Scientist: The target is the IS200/IS605 family transposase from Bradymonas sediminis: MSFTRLRYHIVFATKYRARWISPAVEEVLYPVLGKVINDIGGQSIRINGVEDHVHLVCALPPSLCIDDSIRAMKSQSTCAIRRHFEHLSFFKWQRGFGCFTLNPVDMRGILAYVENQKQHHRRRDELQAMWERVEAR

The starting nanobody, numbered sequentially along its chain, is: QVQLVQSGGGLVQAGGSLRLSCAASVRLSRILEIGWYRQAPGKQRELVADIRFGILINYADSGKGRFTISRDNAKNTVYLQMNRLKPEDTAVYYCHAISISHGLEEAWGQGTQVTVSS

In silico complex, binder last:
């Protein structure tokens, strides 16, 4: 019997960086991604994203390579999106992905980062303003 | 602690080119976001370009089509190639990174002056 703790932060984006992932699309997309991760023998931990990409934090089994795992995620989610949204019959993910292994000590930080993705994009200007206030003092 | 050491910059005539470099103290694979901001006198610091998660490249409209961000993983270095420079590109340019190391760490480079004369 083998013990593994193989956890990843995975990112992939829509073709053309198109802003197709509305809140309504998320309501279908995120559950589908979670189900795919579980069905291939992984564990879905957190899913979030913005209009043109998603963040997945998950555990994956040692028996399936990363490429195949992500291909399943992309393929099944594409099918679900095209089926549920007539105006997105052409929905497609961009080729490629980001995938980062996670140490146990990094889990808290990465989960916070992923949970704040929608706010992080809005806070670009706020981070700049905070820096200016610190510098002015 | 991630450290970002910048090089490049200086004075150049309008229409010229410069390449900025930013060397990270850690492997780029440990960095979630890395890129460049700039701040002109009397203006707010603004994003110029960044690379996120190794695959998402973003450019601000002000430099779109003229600026190119790239990376060299072997040297842990990110570059900003700036072509067809204009006087309004005059600013201090800052390298910025967010890394995952014992939580999330944000780092800024020391800043590099770019001055474009007419």
């Amino acid at each position: 019997m083998s013990f593994t703790r193989l956890r990843y932060h995975i990112v992939f984006a829509t073709k053309y960086r198109a802003r197709w992932i509305s809140p309504a699309v998320e309501e279908v997309l995120y559950p589908v991604l979670g189900k795919v991760i579980n069905d291939i023998g992984g564990q879905s931990i957190r899913i979030n994203g913005v209009e043109d990409h998603v963040h997945l934090v998950c555990a994956l089994p040692p028996s399936l390579c990363i490429d195949d795992s992500i291909r399943a995620m992309k393929s099944q989610s594409t099918c679900a999106i095209r089926r549920h949204f007539e105006h997105l019959s052409f929905f497609k993910w961009q080729r490629g992905f980001g995938c980062f292994t996670l140490n146990p000590v990094d889990m808290r930080g990465i989960l916070a980062y992923v949970e704040n993705q929608k706010q992080h994009h809005r806070r670009r200007d706020e981070l700049q303003a905070m820096w200016e206030r610190v510098e002015a003092r | 602690q991630v450290q970002l050491v910048q090089s490049g910059g200086g004075l150049v005539q309008a229409g010229g080119s410069l390449r900025l470099s930013c060397a990270a103290s850690v492997r780029l694979s440990r960095i979630l976001e890395i890129g460049w901001y700039r701040q002109a006198p009397g203006k707010q610091r603004e994003l110029v370009a960044d690379i996120r998660f190794g695959i998402l490249i973003n450019y601000a409209d002000s430099g779109k089509g003229r600026f190119t961000i790239s990376r060299d993983n072997a040297k842990n270095t990110v570059y900003l190639q700036m072509n067809r420079l204009k006087p309004e590109d005059t600013a201090v340019y800052y390298c910025h990174a967010i890394s995952i190391s014992h939580g999330l760490e944000e780092a800024w480079g020391q800043g590099t002056q770019v001055t474009v004369s007419s």

Colleague: All structures and binding effects here are computed estimates that experiments would have to confirm.

Scientist: If L56M/L104G were made in the binder, would binding suffer?

Colleague: Yes, it is predicted to. In CDR2, M56 lies against the target's R17 and H53, as leucine does. In CDR3, glycine gives up leucine's contact with the target's helix at G109 and Y113, and the pose shifts. That loss is the likelier cause, though neither substitution is isolated.

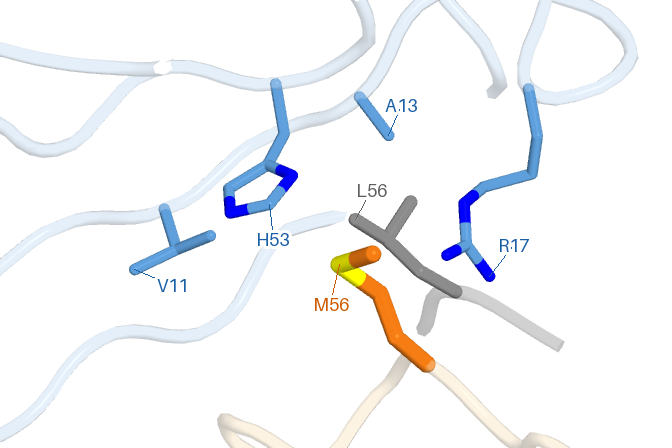
L56M near target R17 and H53, with the old side chain gray, the new one orange and target residues blue. In every panel, a dashed line is a polar contact in that particular model; some don't hold up in repeat predictions, and the text doesn't count them.

Scientist: Would H102S/L104G be worth keeping?

Colleague: No, predicted binding declines. Both CDR3 positions disengage, losing the backbone hydrogen bond to target D106 and the packing on G109 and Y113. The binder settles differently, perhaps because the loop is less well anchored.

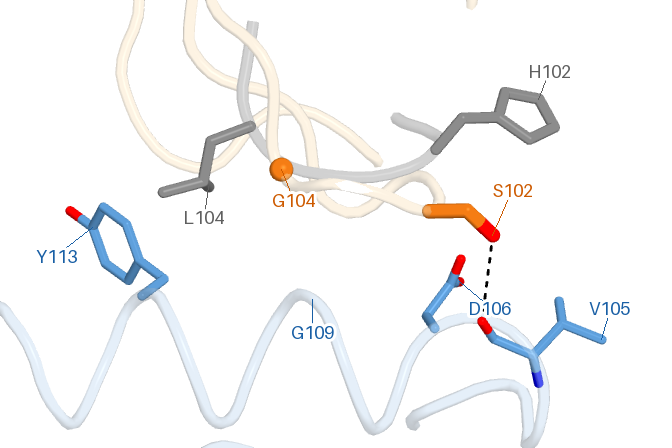
H102S/L104G near target D106, G109 and Y113.

Scientist: In which direction does N58D push binding?

Colleague: Upward, in the prediction. This CDR2 asparagine hydrogen-bonds to target R17. Aspartate is similar in size but negative, and forms a salt bridge, which probably explains the gain. This design becomes the parent.

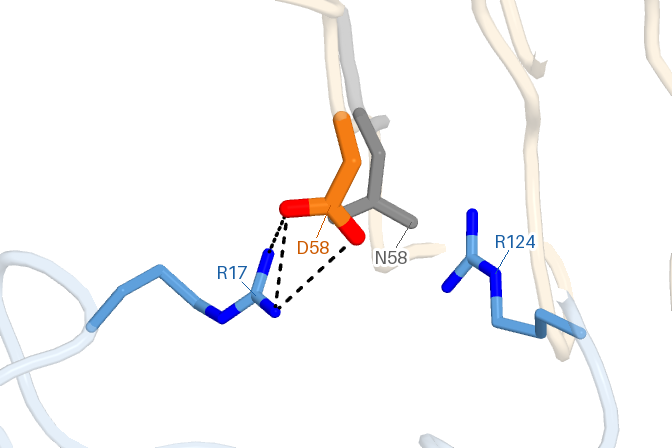
N58D near target R17 and R124.

Scientist: What would you anticipate from I55S?

Colleague: A large predicted decline. The CDR2 isoleucine rests on the target's V11 and F97. Small, polar serine makes no lasting contact, presumably leaving that hydrophobic patch uncovered.

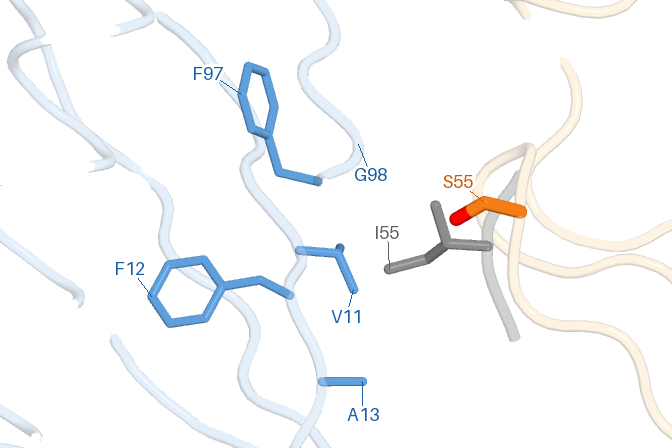
I55S near target V11 and F97.

Scientist: Would L56Y/E106H outcompete the parent?

Colleague: No, it is expected to lose. Tyrosine leaves the target's R17 and H53 for V11 and A13, hydrogen-bonding to the A13 backbone. The binder's I55 loses V11, so the ring may be crowding its neighbour. In CDR3, histidine also drops glutamate's faint contact with target L127 and M130.

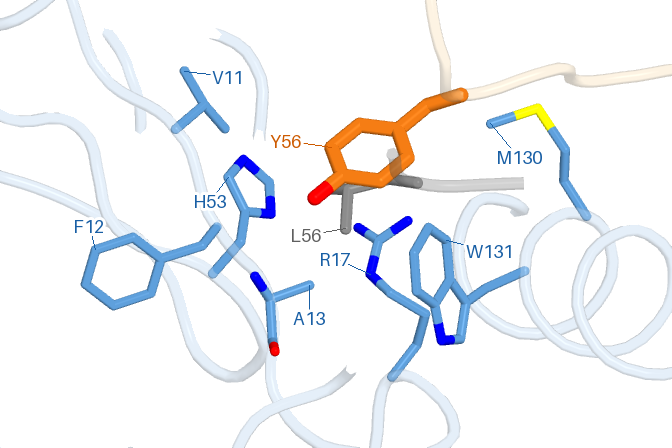
L56Y near target V11, A13, R17 and H53.

Scientist: Would binding suffer with I98A/L104H?

Colleague: No, it is predicted to hold about steady, and the parent stays. These CDR3 substitutions remove a glancing contact with target R123 and the packing on Y113. The pose shifts and the binder's I57 gains a backbone hydrogen bond to target R17, which may compensate. So L104 does not look indispensable.

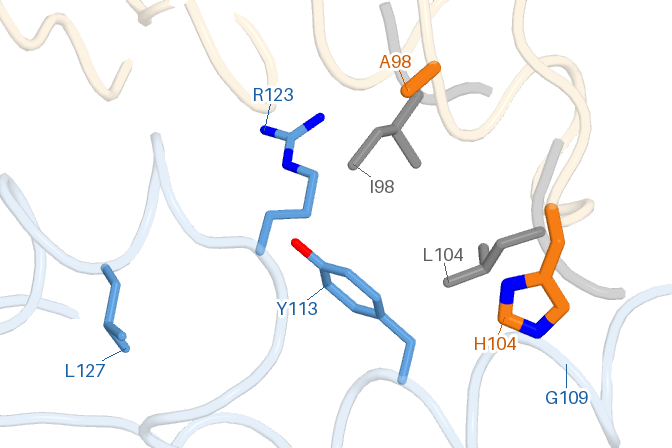
I98A/L104H near target Y113 and R123.

Scientist: Is I55W/E106M worth adopting?

Colleague: No, computed binding falls. Tryptophan spreads over the target's F12, A13, G96, F97 and G98 and hydrogen-bonds to the V11 backbone, while methionine just brushes L127 and M130, like glutamate. The contacts don't explain the decline, and a broader footprint evidently guarantees nothing.

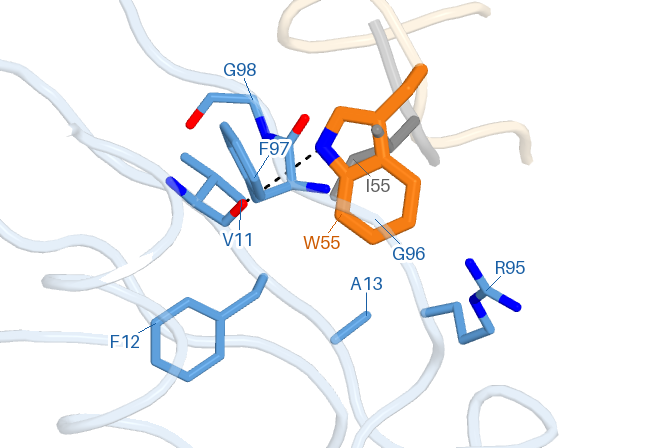
I55W near target V11, F12, A13 and F97.

Scientist: Which way does I31D/I98M move binding?

Colleague: Downward, by prediction. Position 31 in CDR1 has no stable contact before or after, and M98 loses isoleucine's light touch on target R123. The pose moves and the binder's L104 comes off target Y113, so the effect may be indirect.

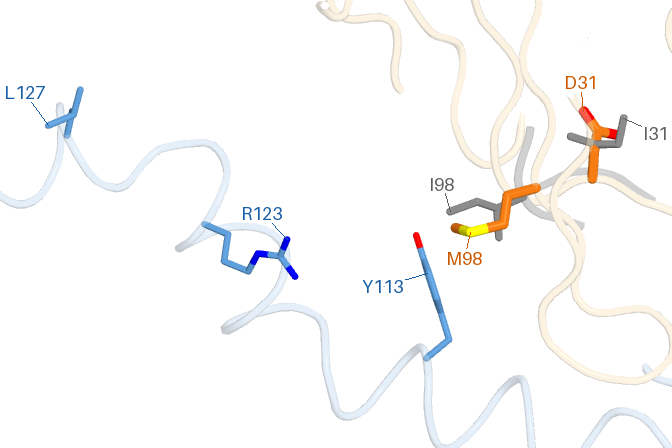
I31D/I98M near target Y113, R123 and L127.

Scientist: If you tried I31L/L56P, what would you expect?

Colleague: A modelled decline. Position 31 still stays clear of the target. Proline keeps target R17, adding a backbone hydrogen bond, but trades H53 for Q94. Its rigid ring may reshape CDR2: the pose shifts, and although the binder's R52 gains hydrogen bonds, its F53 loses target H9 and its framework R45 loses target W131.

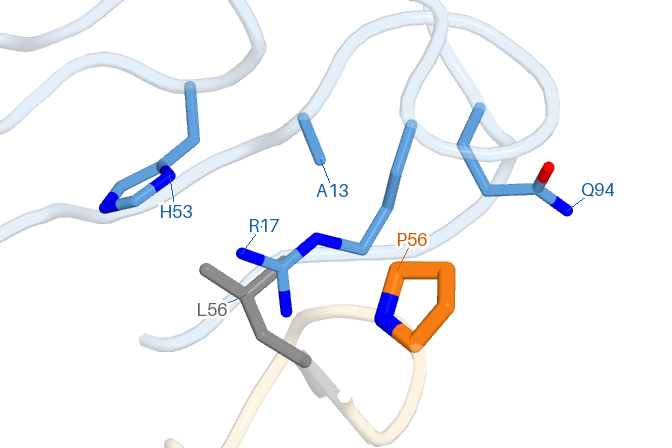
L56P near target R17, H53 and Q94.

Scientist: Would R52M/D58I beat the parent?

Colleague: No, it is predicted to lose badly, and no reliable binding arrangement emerges. In the parent, R52 of CDR2 sits near the target's like-charged R17 and R124, while D58 pairs with R17. Removing that salt bridge plausibly hurts, but either substitution could be responsible.

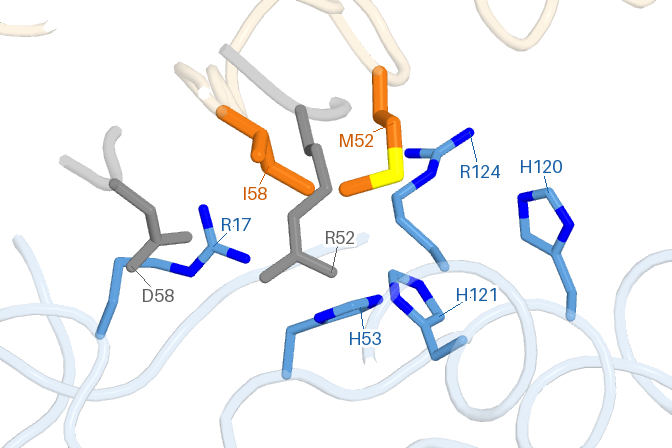
R52M/D58I near target R17 and R124.

Scientist: Would I55F/I100L harm binding?

Colleague: No, predicted binding improves. Phenylalanine keeps the target's V11 and F97 and adds F12, A13 and G98, suggesting that a flat, nonpolar ring suits this patch. In CDR3, L100 moves from target D106 and I110 to target F100, a natural partner for leucine. Either may contribute, and both enter the new parent.

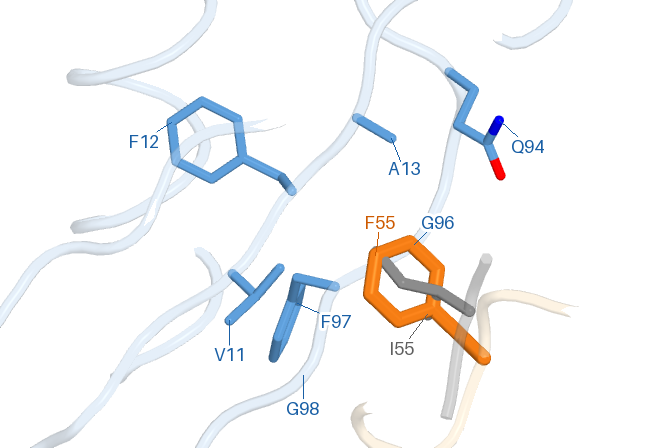
I55F near target V11, F12, A13, F97 and G98.

Scientist: Would R30K/D50Y be worth keeping?

Colleague: No, binding is computed to weaken. Two salt bridges disappear, from R30 in CDR1 to target D106 and from D50 in CDR2 to target R124. Lysine stays positive yet finds no lasting partner, and uncharged tyrosine only grazes R124. The binder's F55 also loses target A13.

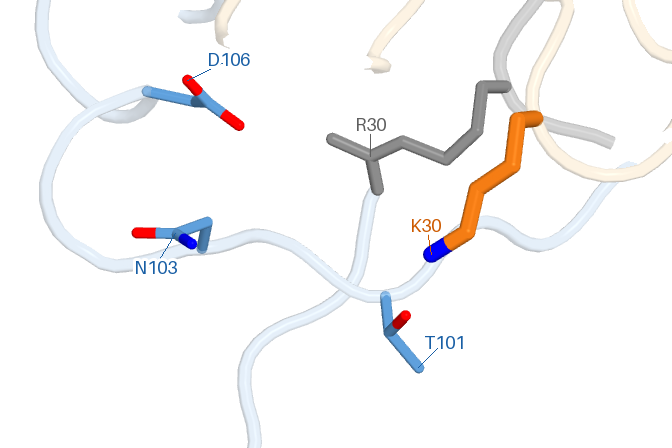
R30K near target T101, N103 and D106.

Scientist: Where does R52H push binding?

Colleague: Sharply downward, in the model. Histidine should ease repulsion from the target's R17 and R124, and it hydrogen-bonds to R124. The binder's F55 slips off target A13, but the contacts hardly explain so large a drop. Arginine apparently contributes something despite its positive neighbours.

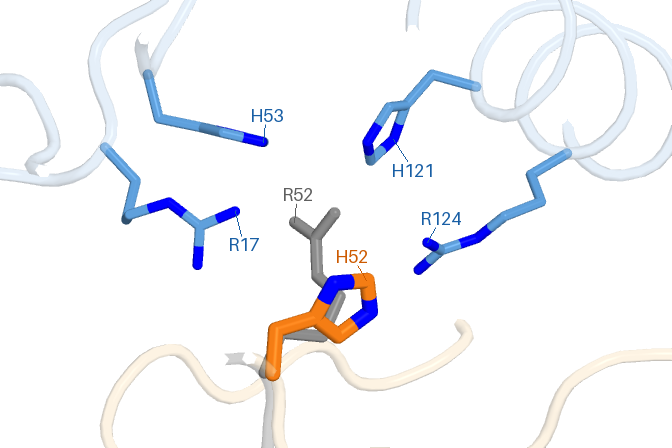
R52H near target R17 and R124.

Scientist: What do you anticipate from F55I/D58N?

Colleague: A predicted decline. Both positions revert to their starting residues. Isoleucine covers only the target's V11 and F97, and the salt bridge to R17 returns to a hydrogen bond. The binder's L100 also leaves target F100. This fits the earlier gains without separating them.

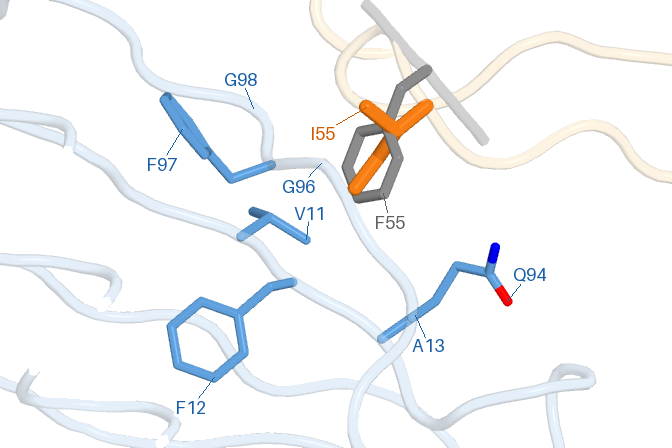
F55I near target V11, F12, A13, F97 and G98.

Scientist: Would F55D outcompete the parent?

Colleague: No, it is expected to fall far behind. Aspartate keeps none of the ring's contacts, probably because a charge is poorly accommodated on that nonpolar surface. The binder's L32 and L100 both lose target F100 as well.

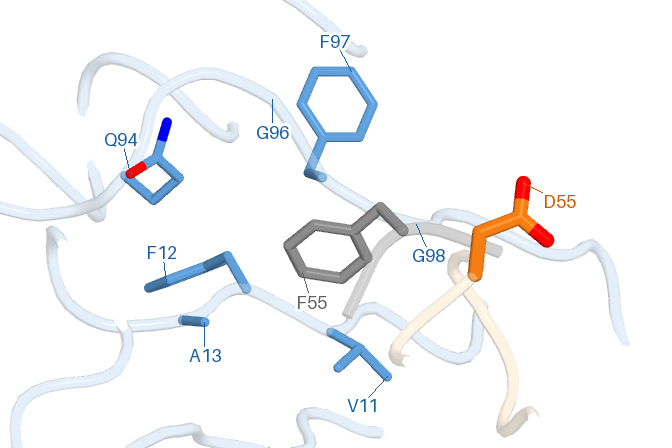
F55D near target V11, F12, A13 and F97.

Scientist: Would binding suffer under L32M/F55Q?

Colleague: Yes, heavily, according to the prediction. Glutamine touches target F97 and hydrogen-bonds to its backbone but abandons the rest of the patch. In CDR1, M32 keeps target Y113 while swapping F100 for I110. The result echoes the other polar residues at 55, though methionine may share the blame.

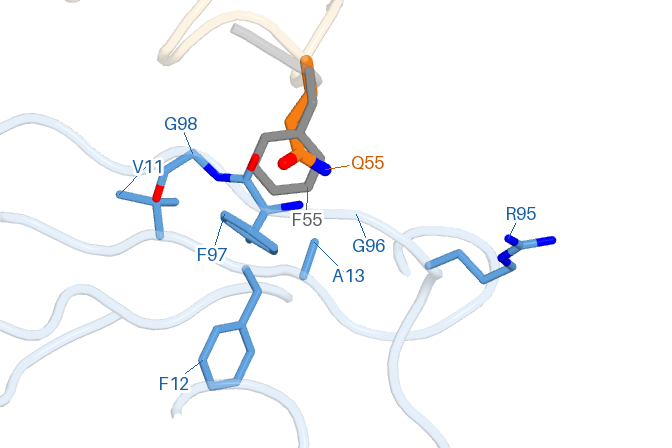
F55Q near target V11, F12, A13 and F97.

Scientist: Is L56M/E106P worth adopting?

Colleague: Yes, predicted binding improves, and this becomes the parent. M56 retains the target's R17 and H53, and position 106 makes no firm contact either way. Elsewhere, the binder's L32 gains target H9 and its L100 gains target L102. Proline might steady CDR3, but the credit cannot be divided. The result does suggest that glycine was the liability in the first step.

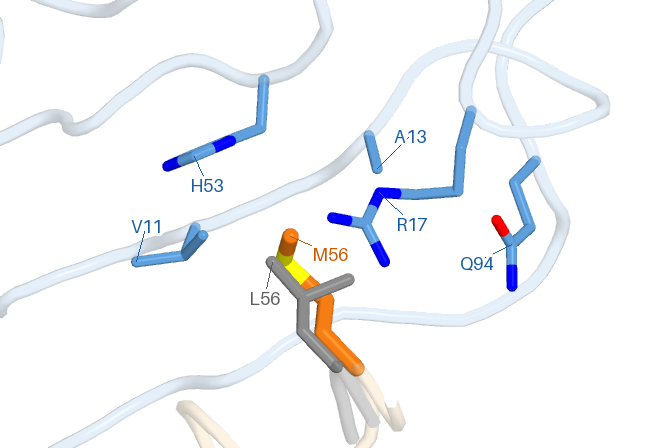
L56M near target R17 and H53.

Scientist: In which direction does F55I/L104G push binding?

Colleague: Downward, as modelled. Isoleucine gives up the target's F12, A13 and G98, and glycine gives up G109, I110 and Y113. The binder's L32 and F53 also lose target H9. Thinner packing on both strand and helix is the likely reason.

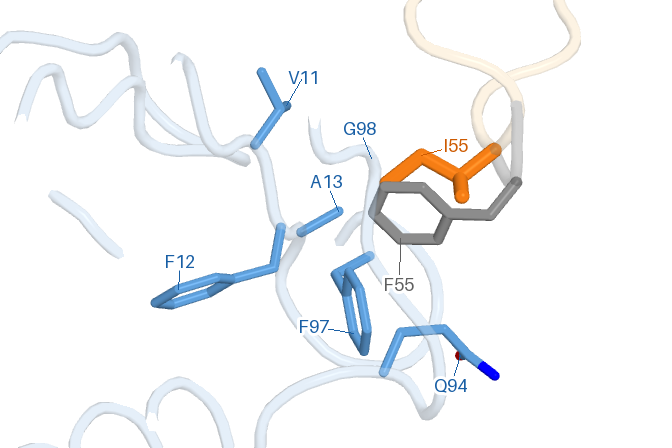
F55I near target V11, F12, A13, F97 and G98.

Scientist: Which design comes out best overall?

Colleague: The one carrying I55F/L56M/N58D/I100L/E106P, predicted to bind far better than the start, with a confidently modelled interface: QVQLVQSGGGLVQAGGSLRLSCAASVRLSRILEIGWYRQAPGKQRELVADIRFGFMIDYADSGKGRFTISRDNAKNTVYLQMNRLKPEDTAVYYCHAISLSHGLEPAWGQGTQVTVSS

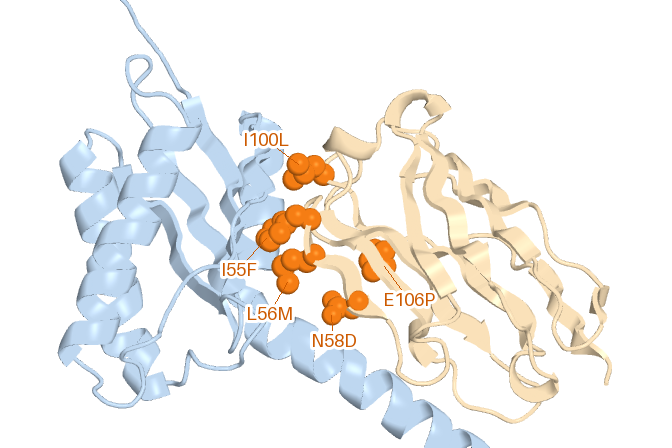
The final complex, with the target pale blue, the binder pale orange and side chains that differ from the start as orange spheres.

Scientist: So what does this target want from a binder?

Colleague: The predictions favor a hydrophobic centre. Binder position 55 does best with phenylalanine over the target's V11, F12, A13, F97 and G98. The binder's F53, never varied, and L32 cover target H9, F100 and Y113. Its L100 meets target F100 and L102, its L104 lies along the Y113 helix, and methionine or leucine at 56 fits against target R17 and H53.

Around that centre, they favor charge pairs: binder D58 with target R17, binder D50 with target R124, and binder R30 with target D106. The binder's E33, also never varied, hydrogen-bonds to target Y113 and H120.

Above all, they argue against polar or charged residues at binder position 55 and against replacing R52, however awkward its charge looks. Tryptophan at 55, tyrosine or proline at 56, and glycine at 104 also appear only in designs predicted to bind less well, though always alongside another substitution.